# Swapping residues in a minibinder against a PemK family protein

The target is a PemK family protein from Natrialbaceae.

Target sequence: MASDLERCDVCYGDDPFKGADYSRPWVLISNESQPFQGDQYIALALTTRTWHDGFVRIPDDAWVEGGTPKSSSIVPWSVETIDANDIEFRQGRLETALVDETVATLTEYVS

Starting binder sequence: NYRAKIAGASPAERKRERKRLRRRLRRARRILAYLEAMKASGNDSPANQSLRKIVTRHIARVEEQLRIVEAAMQ

Structure prediction before any mutation:
């Protein structure tokens, strides 16, 4: 595996439903136990539409590195498998606690 | 190794890769331009400083890849 991406990284990459013409930030939530980790990742979309009470708002101090140009939230139900080849670059990293909170929210919807 | 990948690619594959790299370069340059405009207007948070460095490094990487592909097409 040539990629050093891991859980909590935020990556700029293609939206699977909109193809190569549309890229957006994704927070990686899968860990090393996922089959094919490194070639593909489980991820949640970020959005600049932060008003919806179902979204997990990203406070400024939750960024370990990098960020987004505009304030963003995580959409906890926007689960996608992202091919490593569709990731353009890692744009930052979020605190583990925020990602854990978001995954807990996702789990409420599917468990 | 990226050079080896491109050396082994067909002419059609090289042309597709050039198009892909040009698209990614345009996107990355647009993001950098936005961050530079924010800095110029006085809005240069530590997060934006960090992101600007990341995007700049990425642009340099894509530019190098594009040089490799274009050299292989000549």
């Amino acid at each position: 595996m040539a990629s050093d991406l891991e859980r909590c990284d935020v990556c700029y990459g293609d939206d699977p439903f909109k193809g190569a013409d549309y890229s957006r930030p994704w927070v990686l939530i899968s860990n090393e136990s996922q089959p094919f980790q490194g070639d593909q990742y489980i991820a949640l979309a970020l959005t600049t539409r932060t008003w919806h009470d179902g979204f997990v708002r990203i406070p400024d101090d939750a960024w370990v590195e990098g960020g987004t140009p505009k304030s963003s939230s995580i959409v906890p139900w926007s689960v996608e498998t992202i091919d490593a080849n569709d990731i353009e670059f890692r744009q930052g990293r979020l605190e583990t606690a925020l990602v854990d909170e978001t995954v807990a929210t996702l789990t409420e919807y599917v468990s | 190794n990226y050079r080896a990948k491109i050396a082994g690619a067909s002419p059609a594959e090289r042309k597709r890769e050039r198009k892909r790299l040009r698209r990614r370069l345009r996107r990355a340059r647009r993001i950098l331009a936005y961050l530079e405009a924010m800095k110029a207007s006085g809005n240069d948070s530590p997060a934006n400083q960090s992101l600007r460095k990341i995007v700049t490094r990425h642009i340099a990487r894509v530019e190098e890849q594009l040089r490799i592909v274009e050299a292989a097409m000549q």

Nothing here is measured in a lab: the structures are predicted, and each effect is judged by the prediction's score for the interface.

## I54Y

The first variant, with I54Y in binder helix 3, is level with the starting design by the score. I54 rests against the target's E65, F89 and Q91. Tyrosine keeps Q91 and hydrogen bonds to E65, but gives up F89.

Elsewhere, binder S50 loses its hydrogen bond to target G66, while binder R23 and R27 pick up target D21. These gains and losses may cancel, and the starting design remains the current lead.

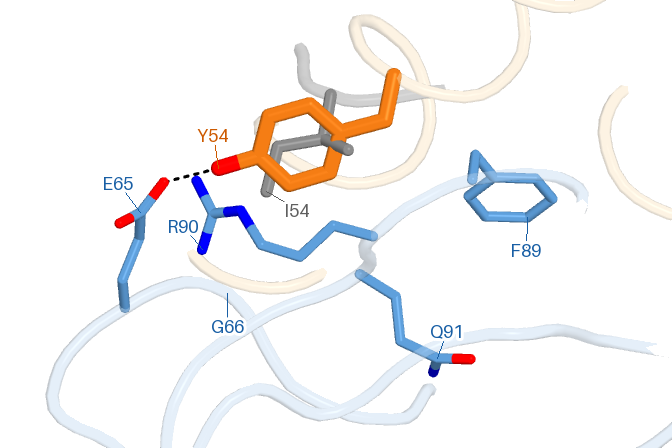
I54Y near target E65, F89 and Q91, with the old side chain in gray, the new one in orange and target residues in blue. Throughout, dashed lines are the polar contacts of just the one model drawn; the text follows the consensus of the predictions, so the two can differ.

## R24Y and H58W

Pairing R24Y in helix 2 with H58W in helix 3 gives an inferior score. In the current lead, R24 hydrogen bonds to the backbone of target N85 and lies against E88, while H58 meets target F89.

Neither new ring finds a lasting contact, and the binder is modelled in a different pose. The bulky aromatics may not fit the original arrangement, though neither swap can be blamed alone.

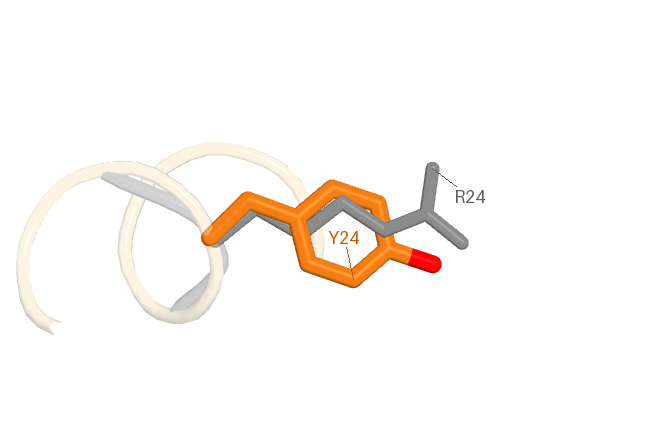
R24Y, with the old binder laid onto the new pose and no target residue near enough to draw.

## N48R

N48R, in helix 3, is far superior by the score. The asparagine only grazes T68 and P69 in a target loop, whereas arginine hydrogen bonds to the backbone of P69. Binder S50 also settles against target G66.

The longer side chain probably helps by reaching a backbone carbonyl that asparagine cannot. This variant becomes the current lead.

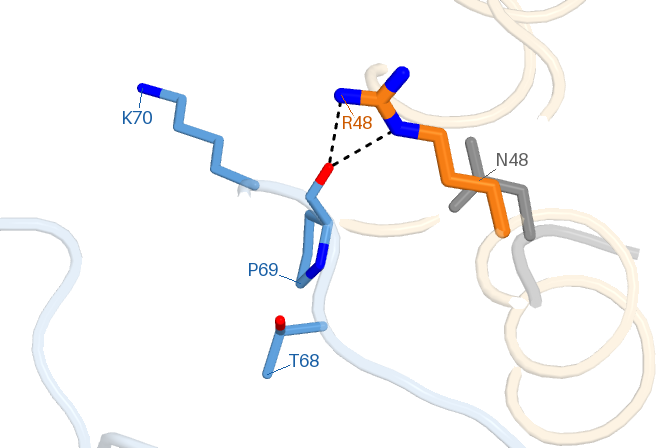
N48R beside target T68, P69 and K70.

## I31M

With I31M in helix 2, the score is essentially unchanged. Methionine keeps isoleucine's contacts with target Y12 and F89 and adds P69. Both hydrophobic side chains seem to suit this aromatic patch, but the added contact brings no clear benefit, so I31 stays.

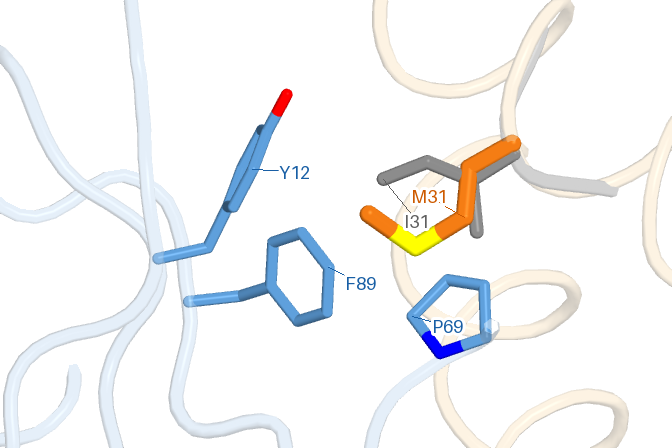
I31M among target Y12, P69 and F89.

## Y34F and L51E

The variant with Y34F in helix 2 and L51E in helix 3 scores as far inferior to the current lead. Phenylalanine lies against target P69 and K70, as tyrosine does. L51 nestles among target G67, T68, P69 and Q91, but glutamate manages only a contact with G67 and a hydrogen bond to Q91.

Placing a charge where leucine fits snugly is the likelier cause, since a carboxylate is costly to strip of water. The swaps are not tested separately, and both are dropped.

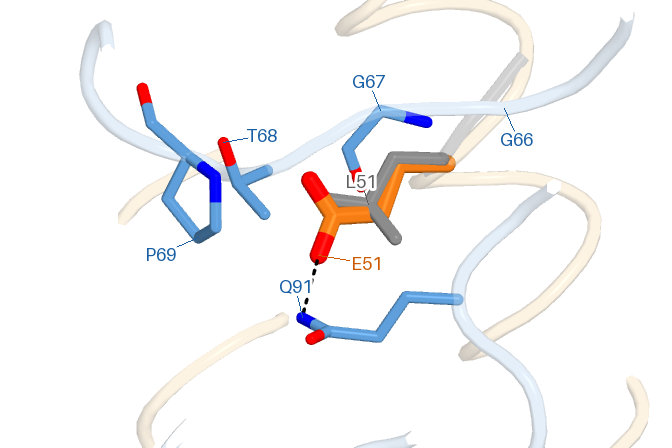
L51E beside target G67, T68, P69 and Q91.

## N43Q

N43Q, in a binder loop, scores on a par with the current lead. Neither amide makes a consistent contact with the target, so the extra length probably has nothing to act on. N43 stays.

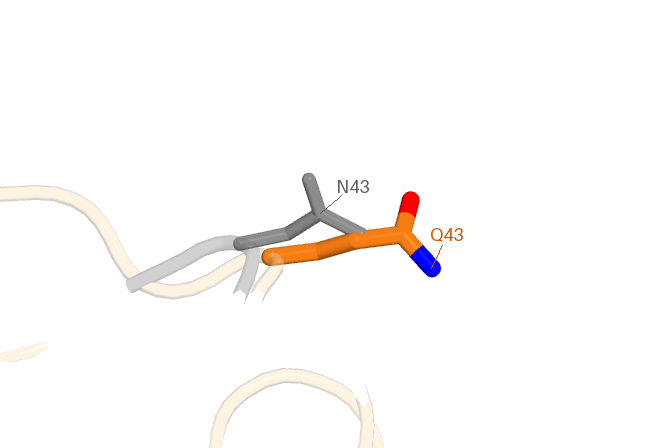
N43Q, with no target residue close enough to be shown.

## S50R

By the score, S50R in helix 3 is inferior. Like serine, arginine touches target G66 and hydrogen bonds to its backbone, but nearby binder I54 loses contact with target E65. The larger side chain may disturb its neighbour while adding nothing itself, and the swap is set aside.

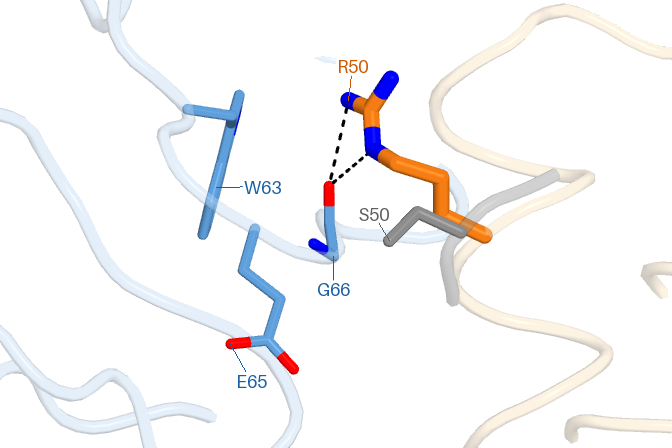
S50R near target W63, E65 and G66.

## Y34D and A47S

Together, Y34D in helix 2 and A47S in helix 3 earn a superior score. A47 only brushes target W63, G66 and G67, whereas serine sits against W63 and hydrogen bonds to D60. Binder S45 also bonds to target D60, and binder L51 gains target G66. At position 34, aspartate keeps target P69 but lets go of K70.

Hydroxyl groups pair well with a carboxylate, so the bonds to D60 are a plausible source of the gain, although D34 may contribute. Both swaps join N48R in the current lead.

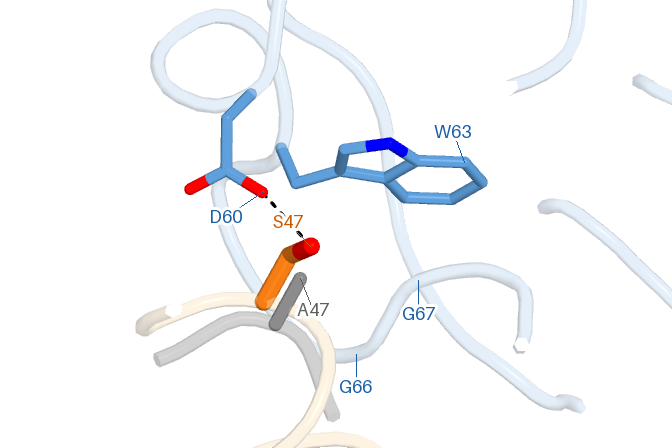
A47S with target D60, W63, G66 and G67.

## R27H

The helix 2 swap R27H is superior by the score. R27 forms salt bridges with target D14 and E88, hydrogen bonds to S23 and the backbones of A20 and D21, and leans on Y12. Histidine has fewer partners, touching Y12 and E88 and hydrogen bonding to the latter.

Meanwhile, binder R23, one helical turn away, takes over the salt bridges to D14 and E88. The smaller residue may leave room for a single arginine to serve this acidic patch. R27H is carried forward.

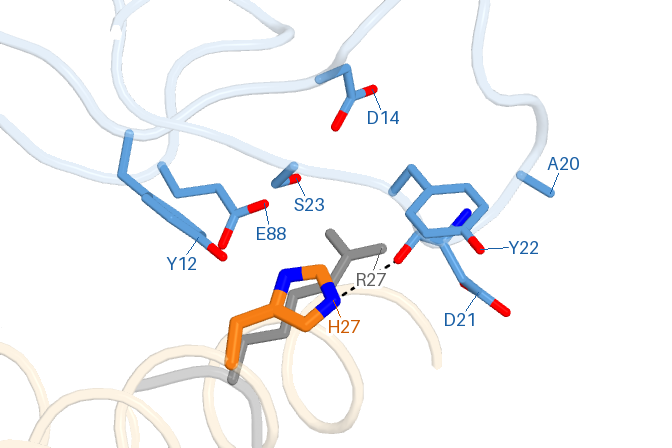
R27H among target Y12, D14, D21, S23 and E88.

## R48F and I54L

Combining R48F and I54L in helix 3 yields a score inferior to the current lead's. Phenylalanine touches target P69, but its ring cannot supply arginine's hydrogen bond to the backbone. Leucine keeps target E65 and Q91 while losing F89.

Binder S45 and S47 both release target D60, with S47 bonding to the G66 backbone instead, and binder M38 replaces D34 against target P69. The lost hydrogen bonds could explain the decline, but so could the altered packing at position 54. Neither swap is kept.

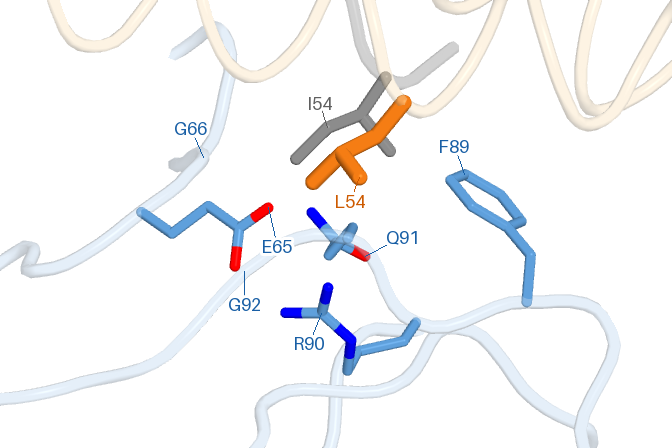
I54L near target E65, F89 and Q91.

## R61H

R61H, farther along helix 3, leaves the score about where it is. Neither residue holds a steady contact with the target, which suggests that this position matters little to the interface. The current lead keeps R61.

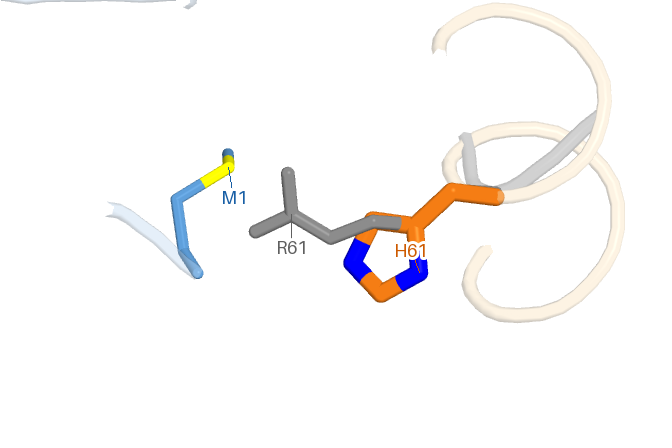
R61H with target M1.

## S50D

The S50D variant roughly ties with the current lead. Aspartate preserves serine's contact and backbone hydrogen bond with target G66, although it puts a negative charge near target E65. Any repulsion appears to be tolerated, perhaps because a short polar side chain still fits against the loop. S50 is retained.

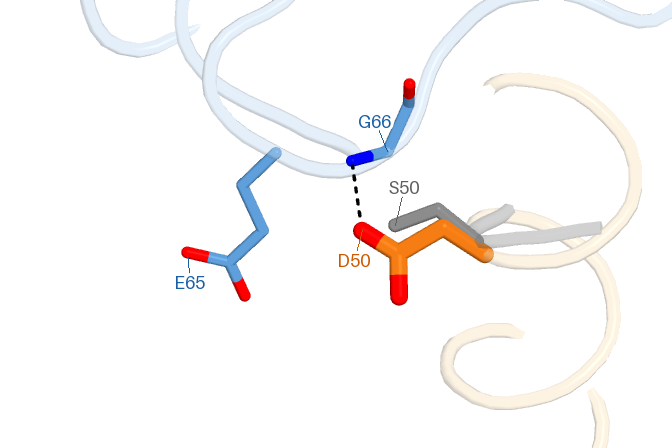
S50D beside target E65 and G66.

## R24T

The swap R24T makes no clear difference to the score. Threonine loses arginine's hydrogen bond to the backbone of target N85, but stays against E88 and hydrogen bonds to it. One polar contact seems to stand in for the other, and R24 remains.

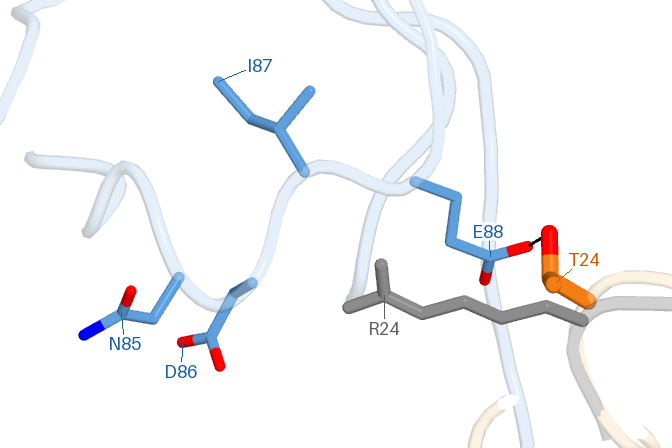
R24T alongside target N85, D86, I87 and E88.

## S47A and S50A

A variant carrying both S47A and S50A is inferior by the score. A47 still meets target W63, but the hydrogen bonds from binder positions 45 and 47 to target D60 disappear. A50 loses the bond to target G66 and now hardly reaches it.

This suggests that at least one of the two removed hydroxyls matters, without showing which. Both serines stay.

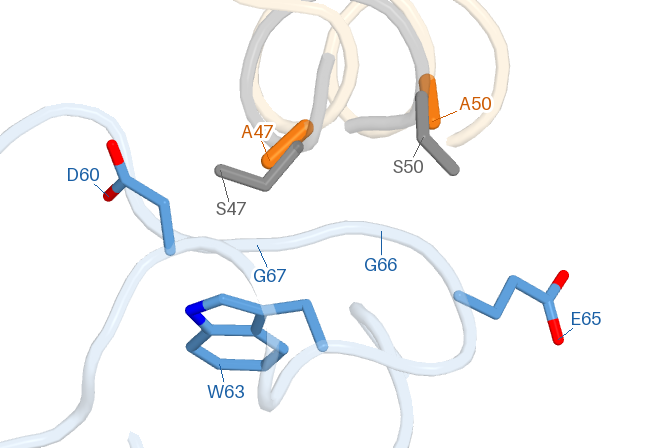
S47A and S50A near target D60, W63 and G66.

## R23E and L35W

R23E with L35W, both in helix 2, comes out inferior in score. R23 forms salt bridges with target D14, D21 and E88 and hydrogen bonds to target S23. Glutamate keeps none of these, as expected for an acid facing other acids. Tryptophan only skims target P69, where leucine makes a firm contact.

Binder L51 also loses target Q91, while binder M38 and R48 gain contacts along target P69 to S71. The charge reversal is a likely cause, though the bulky tryptophan may share the blame. The current lead is unchanged.

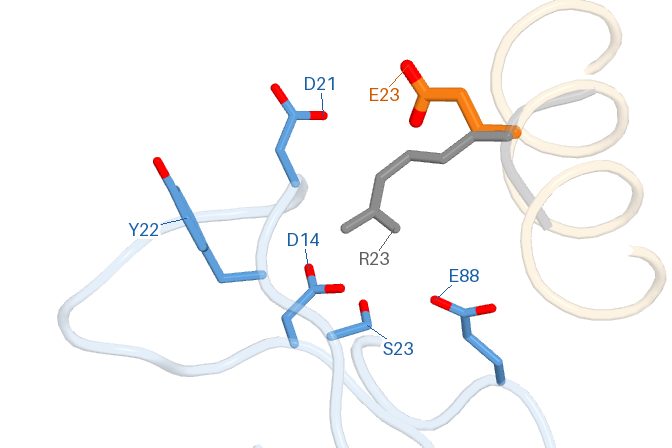
R23E with target D14, D21, S23 and E88.

## H27Q and D34S

The score places the pair H27Q and D34S as inferior to the current lead. Glutamine stays on target Y12, but exchanges histidine's contacts with E88 for a hydrogen bond to the D21 backbone. Serine touches target P69 just as aspartate does.

The visible change points to the loss of E88, although removing the charge at position 34 could also matter. Both swaps are discarded.

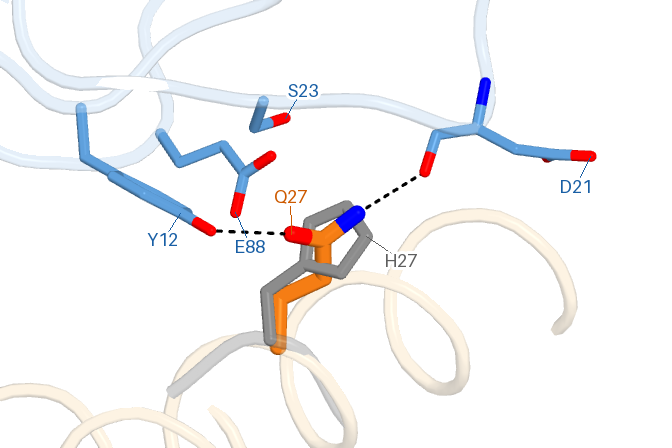
H27Q among target Y12, D21, S23 and E88.

## D34E

D34E scores about the same as the current lead. Both acidic side chains rest on target P69, and the longer one finds no new partner. D34 stays.

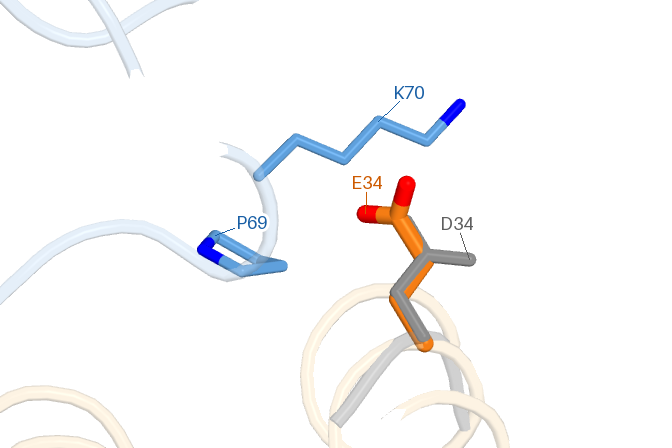
D34E next to target P69 and K70.

## The final design

The best design overall carries R27H, Y34D, A47S and N48R. It is far superior to the starting design by the score, and its interface is predicted with confidence.

Final binder sequence: NYRAKIAGASPAERKRERKRLRRRLRHARRILADLEAMKASGNDSPSRQSLRKIVTRHIARVEEQLRIVEAAMQ

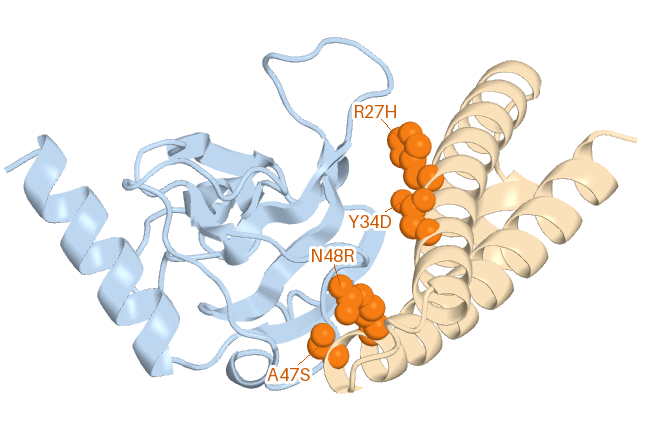
The whole final complex, with the target in pale blue, the binder in pale orange and the side chains that differ from the start as orange spheres.

## What this target wants from a binder

On helix 2, the predictions favor arginine at binder position 23, facing the target's acidic D14, D21 and E88, and histidine at 27, against target Y12 and E88. A hydrophobic isoleucine or methionine at 31 covers target Y12 and F89. Position 24 accepts arginine or threonine as a hydrogen bond donor, and 34 accepts either acidic residue.

Around the start of helix 3, they favor hydrogen bonds: serines at 45 and 47 for target D60, arginine at 48 for the P69 backbone, and a short polar residue at 50 for the G66 backbone. The arginine at 48 gives the largest predicted gain. Binder L51 supplies nonpolar packing against the same target loop, while binder I54, V55 and H58 gather around target F89.

The predictions argue against arginine at 50. With less certainty, because the swaps come in pairs, they also disfavor acids at 23 or 51, large aromatics at 24 and 58, and the loss of hydrogen bonding side chains at 47, 48 and 50.